The target is NADH-flavin reductase from Bacillota.

Target sequence: MTPETVNIIPDAANHLAKILQGLEIRLLVVGGAGSLFVNAEHTQTVADVTPFPDEVMPVLNAHQKALNDLREYDDVKWTYISPAADFQADGERTGKYTLGGEELILNGQGESVISYADYAIAVIDEIESGSHIKERISVVGE

Starting minibinder sequence: QKFKPFFYPLSEEDIAEIQKHIVIVAHGGFAIIAVPENNEELEEEYKEAEDILVEFFKRYINQ

Computed backbone of the complex, before any changes:
Amino acid sequence: MTPETVNIIPDAANHLAKILQGLEIRLLVVGGAGSLFVNAEHTQTVADVTPFPDEVMPVLNAHQKALNDLREYDDVKWTYISPAADFQADGERTGKYTLGGEELILNGQGESVISYADYAIAVIDEIESGSHIKERISVVGE
Amino acid sequence: QKFKPFFYPLSEEDIAEIQKHIVIVAHGGFAIIAVPENNEELEEEYKEAEDILVEFFKRYINQ
């Protein structure tokens, strides 16, 4: 990852948020799982408890900054959608997922996993429902 | 005209298009989707929308 690539993540989120303030336009961000909380007290995140390589930390921090910055916009219809911790590009489309909020959630097999196909379904469903304006949500495939 | 791909950074012309269409703004490592709330095109193209999103995720998220 280059410095330009890392900084672009929060820069793009902020730029779009600024130009969309007050408009009837939804802003949905394909987020990261690193800022999901792993405890009920919301004092530890996936990033806090996972020994990520130094090469990964800048991208993870950039995604967290984008979320933190979005929370400061009062008049933007943003939704930040954190995938499961295991976000599988070639996973199967099942059509089944479970939504959560700020915490990492697990499926019935105790796994935090979702395919890109099922994540895309969750994104489209959120566009249609408008149920989580100005919220971060999480999603796991069933 | 559906799901128009835009690459960050955005030009002034790109910004004008965001108010008219569903727009995917992508760069290596992220994707952001802007959606006008009264968009009838999404309702008729739900299946196609899934495939387009997956294609963009594979191209731009998996880096």

None of these binders was made or assayed; every structure and binding effect is a computed prediction.

The first variant was Gly28Gln + Ala31Leu. Gly28, in a binder loop, had no stable target contact, while Ala31, in strand 3, lay against target Val30 and shared a backbone hydrogen bond with it. The predicted effect was positive, and the variant became the reference, the design on which further changes were made. Gln28 reached target Met1, but Leu31 held no steady contact in this model. The added loop contact may have helped, although neither change was tried alone.

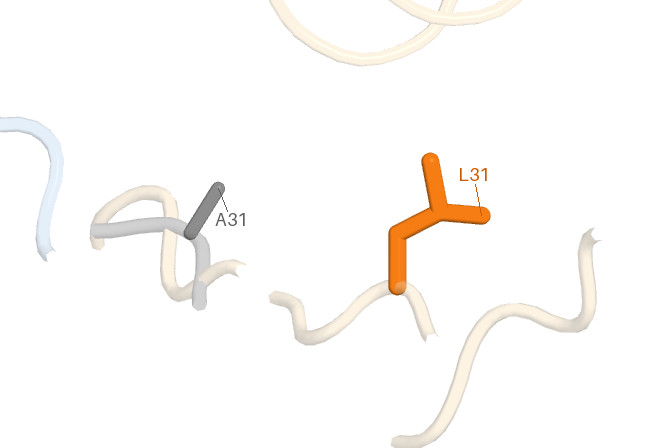
Ala31Leu, with the old binder overlaid on the new pose, the old side chain gray and the new one orange; target residues, otherwise blue, are too distant to be drawn. Only one of the repeated predictions is pictured each time, with dashes for its possible hydrogen bonds; the discussion ignores those that don't recur across predictions.

His21Lys + His27Ile replaced a loop histidine that grazed target Ile25 and Arg26, and a strand 2 histidine hydrogen-bonded to target His63. The pair underperformed the reference in silico. Lys21 found no partner, Ile27 lay against target Ile8 and Ala12, and the binder's tail lost contacts with target Val30 and Tyr116. An isoleucine side chain cannot form hydrogen bonds, which may account for part of the loss.

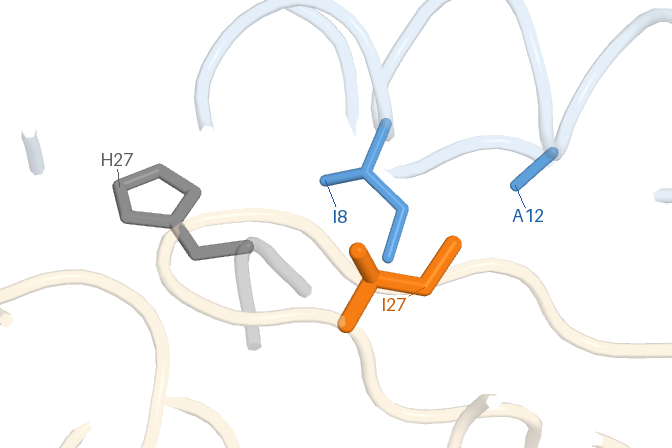
His27Ile beside target Ile8 and Ala12, with the old binder overlaid on the new pose.

Ile18Ser + Glu50Leu altered both helices. Ile18, in helix 1, touched target Leu16; Glu50, in helix 2, formed a salt bridge with target Arg93 and rested against Ile121 and Ile124. The result was a predicted loss. Ser18 only skimmed the target. Leu50 touched the glutamate's partners plus target Ala120, while binder Asp51 took over the bridge. Shrinking a hydrophobic side chain and removing a paired charge could each have been costly.

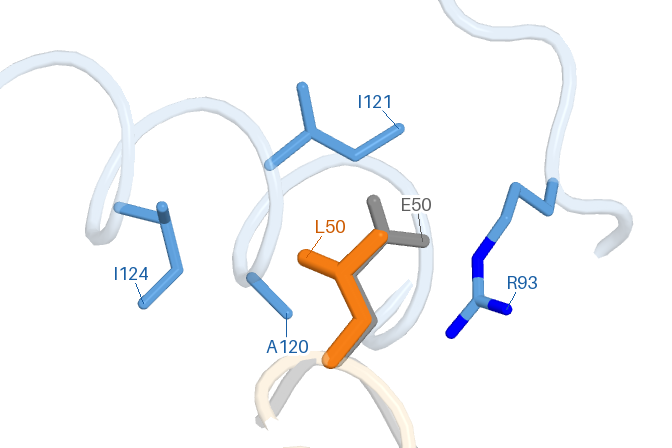
Glu50Leu among target Arg93, Ala120, Ile121 and Ile124.

In Tyr8Pro + His21Gln, both changes fell in loops. Binder Tyr8 covered target Ile8, Ala12 and His15 and hydrogen-bonded to that histidine, whereas His21 was marginal to the interface. This variant was computed to be unfavorable. Pro8 retained only target Ala12, and Gln21 made no lasting contact. Proline has neither the reach nor the hydroxyl of tyrosine, a plausible source of the decline.

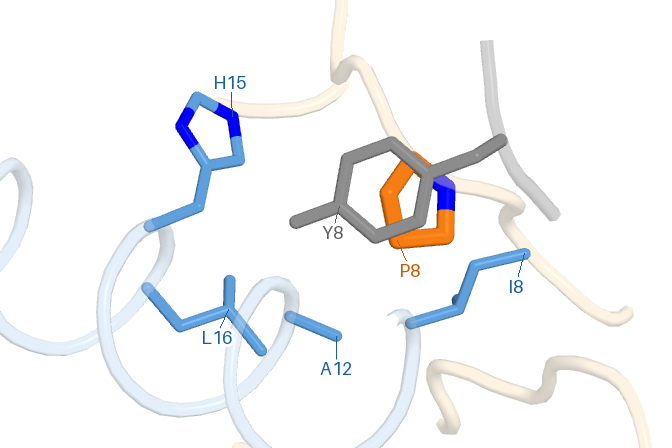
Tyr8Pro with target Ile8, Ala12, His15 and Leu16.

Next came Ile22Leu + Ala26Asp. Loop residue Ile22 contacted target Arg26 and Ile127, and Ala26, in strand 2, sat against target Val30. The combination was predicted to destabilize the complex greatly. Leu22 kept its neighbors and added target Leu28, but Asp26 scarcely reached Val30, and binder Ile61 lost that contact. The aspartate is the likelier cause, since a carboxylate gives up water at a cost that a nonpolar neighbor cannot repay.

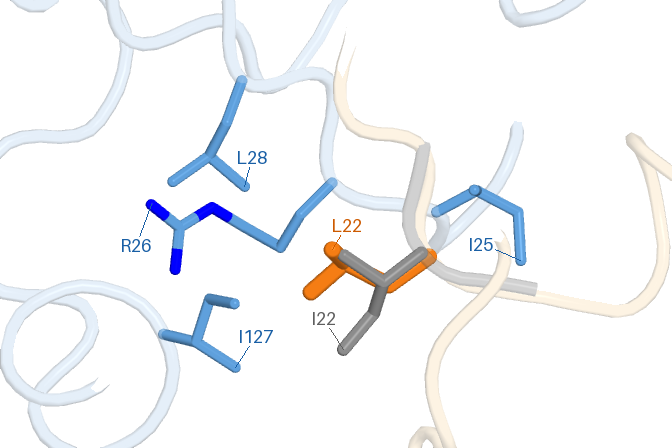
Ile22Leu near target Ile25, Arg26, Leu28 and Ile127.

Glu50Leu was then made alone, replacing the glutamate paired with target Arg93. Its predicted effect was negative. Leucine again touched target Arg93, Ala120, Ile121 and Ile124, and binder Asp51 again bridged to the arginine. With the change isolated, it appears that extra nonpolar contact and a substitute bridge did not make up for the original pairing.

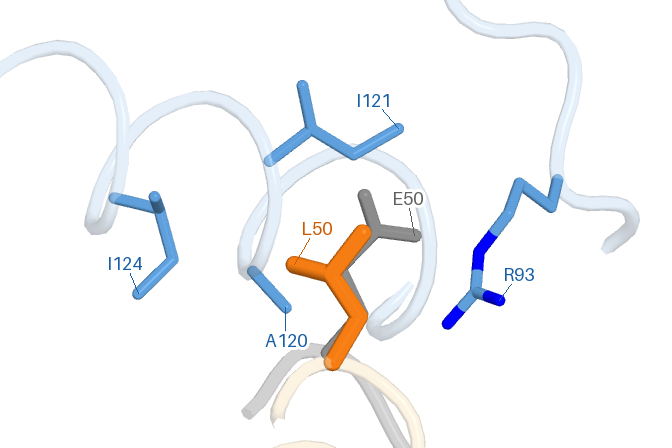
Glu50Leu as a single change, with target Arg93, Ala120, Ile121 and Ile124.

Tyr46Ser removed a helix 2 ring that leaned on target Ile124, Ile127 and Glu128. The variant outperformed the reference in silico and took its place. Ser46 gave up that packing and hydrogen-bonded to Glu128, while binder Gln63 lost its hydrogen bond to target Tyr116. A small polar side chain may suit this acidic spot better than a bulky ring, even though it covers less surface.

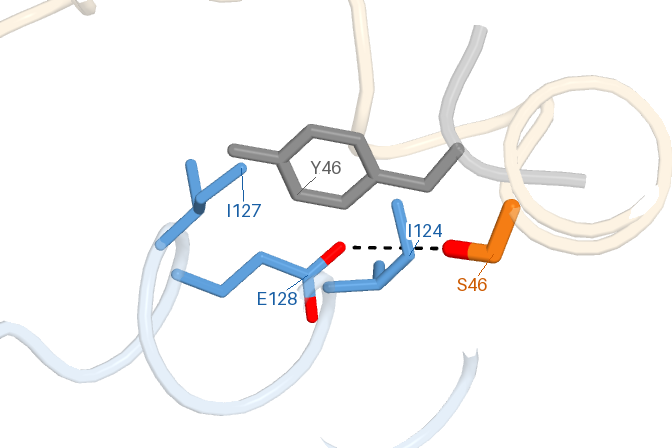
Tyr46Ser facing target Ile124, Ile127 and Glu128.

His27Tyr + Asn62Gln followed. In the current model, binder His27 touched target Ile8, and Asn62, in the tail, brushed target Val59 and Tyr116. The pair was computed to be unfavorable. Tyr27 met target Ile9 and His63, Gln62 had no steady partner, and the binder shifted. Leu31, which in this reference touched target Val30 and shared a backbone hydrogen bond with it, lost both interactions. The larger ring may have nudged the strands out of position.

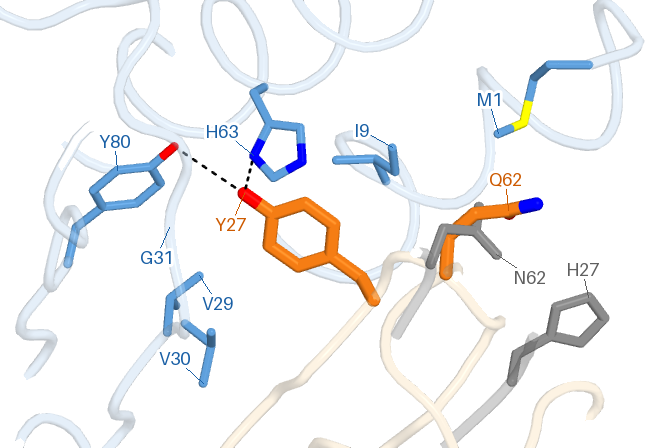
His27Tyr + Asn62Gln with target residues including Ile9, Val30 and His63, the old binder overlaid on the new pose.

Phe3Gln changed a loop residue near the binder's amino terminus that only grazed target Ile127. A large predicted loss followed. Gln3 made no stable contact, and elsewhere binder Tyr8 and Ser46 lost their hydrogen bonds to the target, while Ile61 left target Val30. So faint an original contact hardly explains the size of the effect; perhaps the phenylalanine supported the binder's own fold.

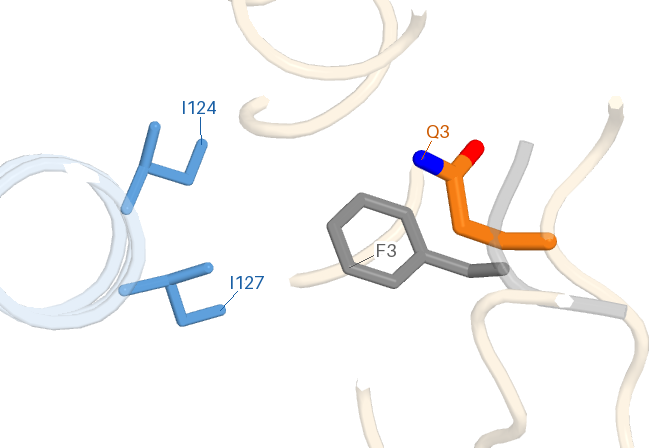
Phe3Gln near target Ile124 and Ile127.

Glu50Leu + Phe57Tyr combined the change at the salt bridge with another in helix 2, where Phe57 nestled among target Val30, Tyr116, Tyr119 and Ala120. The predicted effect was strongly negative. The binder could not be placed reliably, so its new contacts are unknown. Because Glu50Leu alone had cost less, though on an earlier reference, the added hydroxyl may fit poorly in this largely nonpolar pocket.

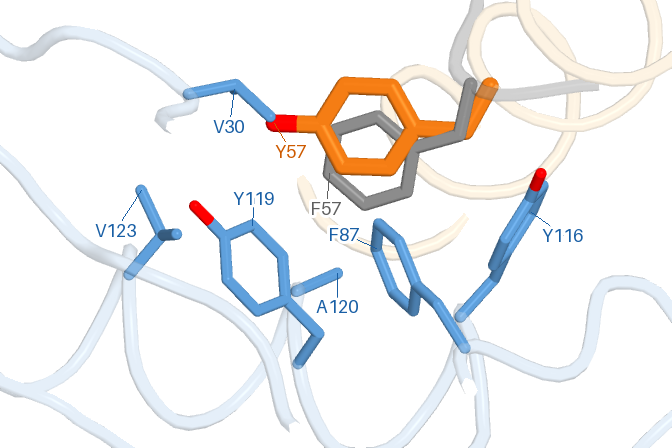
Phe57Tyr with target Val30, Phe87, Tyr116, Tyr119, Ala120 and Val123.

Phe30Tyr added a hydroxyl to the strand 3 ring lying against target Ile8, Ile9 and Ala12. It was predicted to destabilize the complex. Tyr30 kept the same neighbors, but binder Tyr8 lost its hydrogen bond to target His15. The local contacts offer little explanation, beyond the possibility that a polar group is unwelcome among these aliphatic residues.

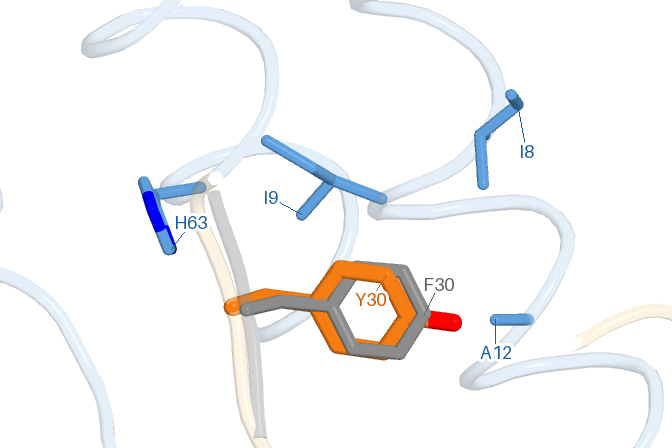
Phe30Tyr beside target Ile8, Ile9, Ala12 and His63.

Ala34Pro + Gln63Tyr involved lightly engaged residues: Ala34, in strand 3, near target Ile25 and Arg26, and the terminal Gln63, near target Ala89 and Tyr116. This variant underperformed by a wide margin in silico. Pro34 had no steady contact, Tyr63 reached target Val59, and the binder moved, drawing its Tyr8, His27 and Phe30 away from target Ile8. Proline restricts the backbone and lacks an amide hydrogen, so it may have distorted the strand that pairs with the target.

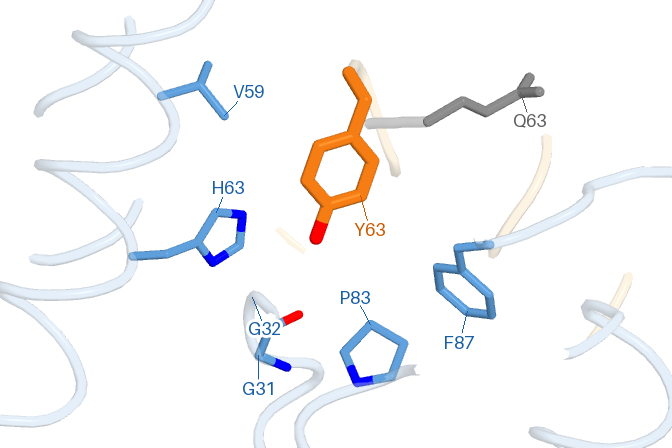
Gln63Tyr with target residues including Val59, His63 and Phe87, the old binder overlaid on the new pose.

Glu50Phe put an aromatic ring in place of the glutamate that bridged to target Arg93 and touched Ile121 and Ile124. The change was computed to be unfavorable. Phe50 contacted target Arg93, Ala117, Ala120 and Ile121, while binder Lys47 and Ala49 lost their contacts with Arg93 and Ile124, respectively. Together with the leucine result, this suggests that the charge pairing mattered more here than hydrophobic bulk.

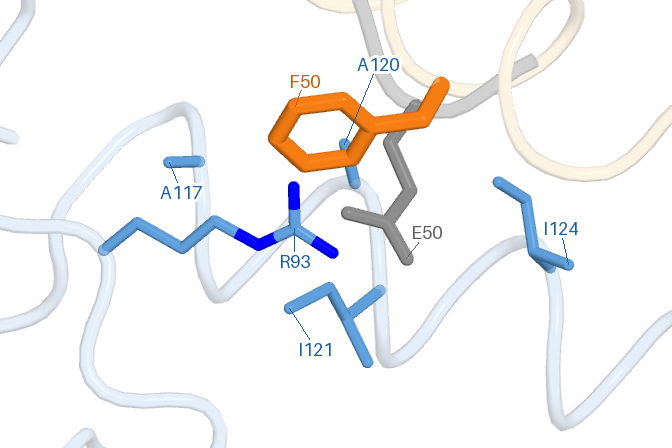
Glu50Phe among target Arg93, Ala117, Ala120, Ile121 and Ile124.

The next variant was Gln19Val + Glu37Leu. Gln19, in helix 1, touched target Ile25. Loop residue Glu37 lay against target Glu24, Arg26 and Lys77, forming a salt bridge with the lysine and a backbone hydrogen bond with Glu24, whose negative charge sat close to its own. The outcome was a predicted gain, and both changes entered the reference. Val19 still touched Ile25, and Leu37 kept the packing and the backbone bond. Relief of charge repulsion may have outweighed the lost bridge, though valine could also have contributed.

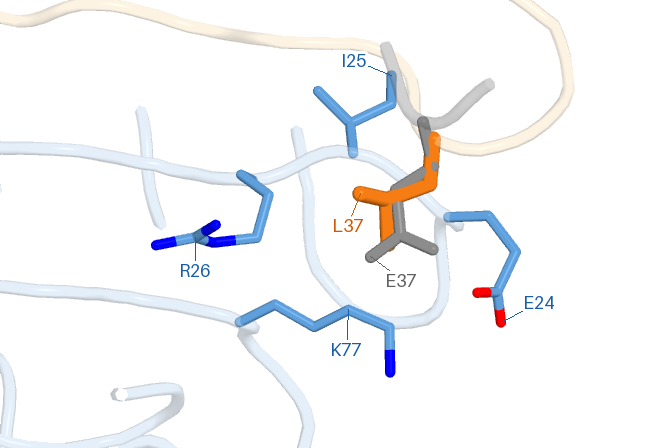
Glu37Leu beside target Glu24, Ile25, Arg26 and Lys77.

His27Ile + Leu37Asn exchanged the histidine next to target Ile8 and the newly placed leucine against target Glu24, Arg26 and Lys77. It was computed to be highly unfavorable. Ile27 still touched Ile8, and Asn37 held on to Glu24 but lost Arg26 and Lys77. Binder Phe30 and Ile32 also parted from target Ala12 and Ala13, respectively. Polar asparagine probably covers the hydrocarbon stems of arginine and lysine poorly, but His27Ile may share the responsibility.

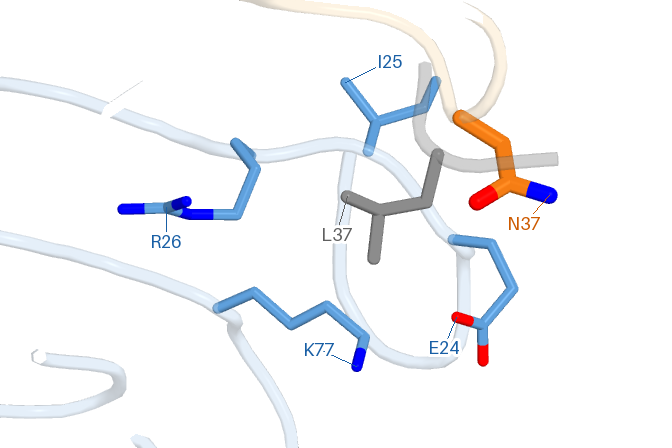
Leu37Asn beside target Glu24, Ile25, Arg26 and Lys77.

Tyr8Arg + Val54Ala replaced the tyrosine spanning target Ile8, Ala12 and His15, and a helix 2 valine touching target Tyr116 and Ala117. The predicted loss was large. Arg8 made no stable contact, Ala54 only skimmed the surface, and binder Val19, Phe30 and Ala49 lost contacts too. Removing packing from separate parts of the interface at once probably loosened the whole fit.

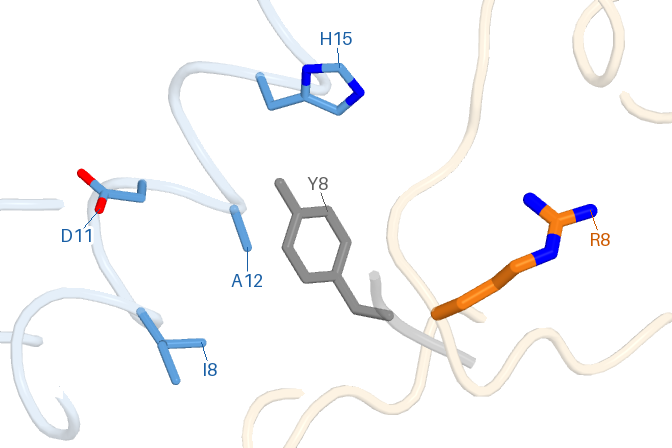
Tyr8Arg with target Ile8, Asp11, Ala12 and His15.

Val54Trp enlarged the same valine beside target Tyr116 and Ala117. The variant underperformed the reference in silico. Trp54 reached no new partners; binder Ile61 gained contact with target Tyr116, and Lys47 lost its packing against target Arg93. These contacts give no clear cause, though the site may simply lack room for an indole ring.

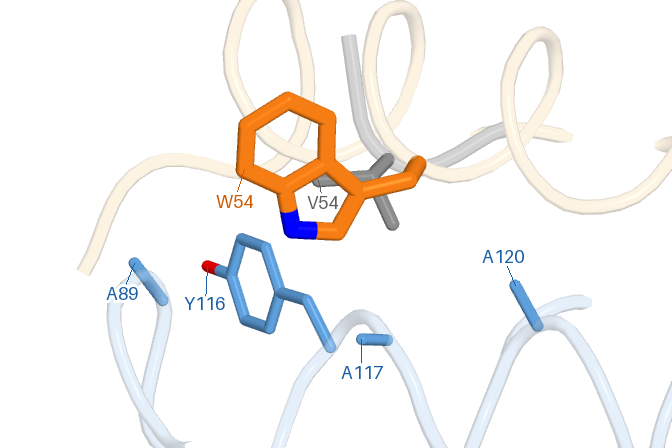
Val54Trp near target Ala89, Tyr116, Ala117 and Ala120.

The best design overall carried Gln19Val + Gly28Gln + Ala31Leu + Glu37Leu + Tyr46Ser. It far outperformed the starting binder in silico, and its interface was predicted with confidence.

Final sequence: QKFKPFFYPLSEEDIAEIVKHIVIVAHQGFLIIAVPLNNEELEEESKEAEDILVEFFKRYINQ

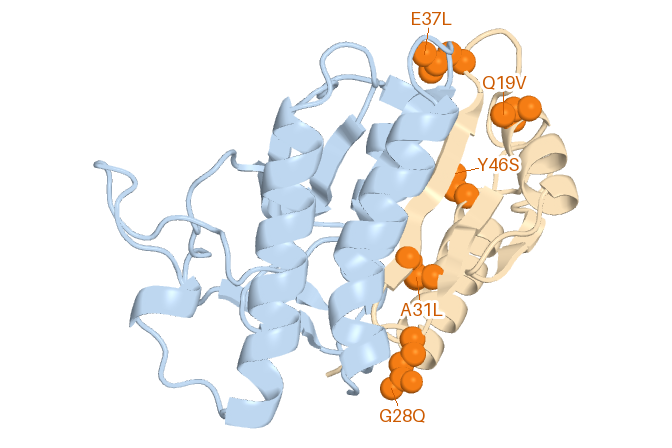
The final complex, with the target pale blue, the binder pale orange and the side chains that differ from the start as orange spheres.

For this target, the predictions favor a binder that pairs with a target strand and covers the helices on either side. The backbones of binder residues 31, 33, 35 and 37 hydrogen-bond to target Val30, Leu28, Arg26 and Glu24, respectively. On one side, binder Tyr8, Phe30 and Ile32 cover the target's amino-terminal helix, with a hydrogen-bonding aromatic favored at 8 and a plain phenyl ring at 30. On the other, binder Leu53, a medium-sized Val54 and Phe57 supply nonpolar contact along target residues 116 to 124, flanked by salt bridges from Glu50 to target Arg93 and from Lys58 to target Asp90.

At the margins, the models prefer a small polar residue at binder position 46, aliphatic residues at 19 and 37, judged as a pair, and retention of Phe3. They argue against hydrophobic replacements for Glu50, a hydroxyl on Phe30 and tryptophan at 54. Less certainly, because these changes came with others, they also discourage replacing Tyr8 or His27, adding a hydroxyl to Phe57, putting proline in the pairing strand, and placing acidic side chains beside target Val30 or Glu24.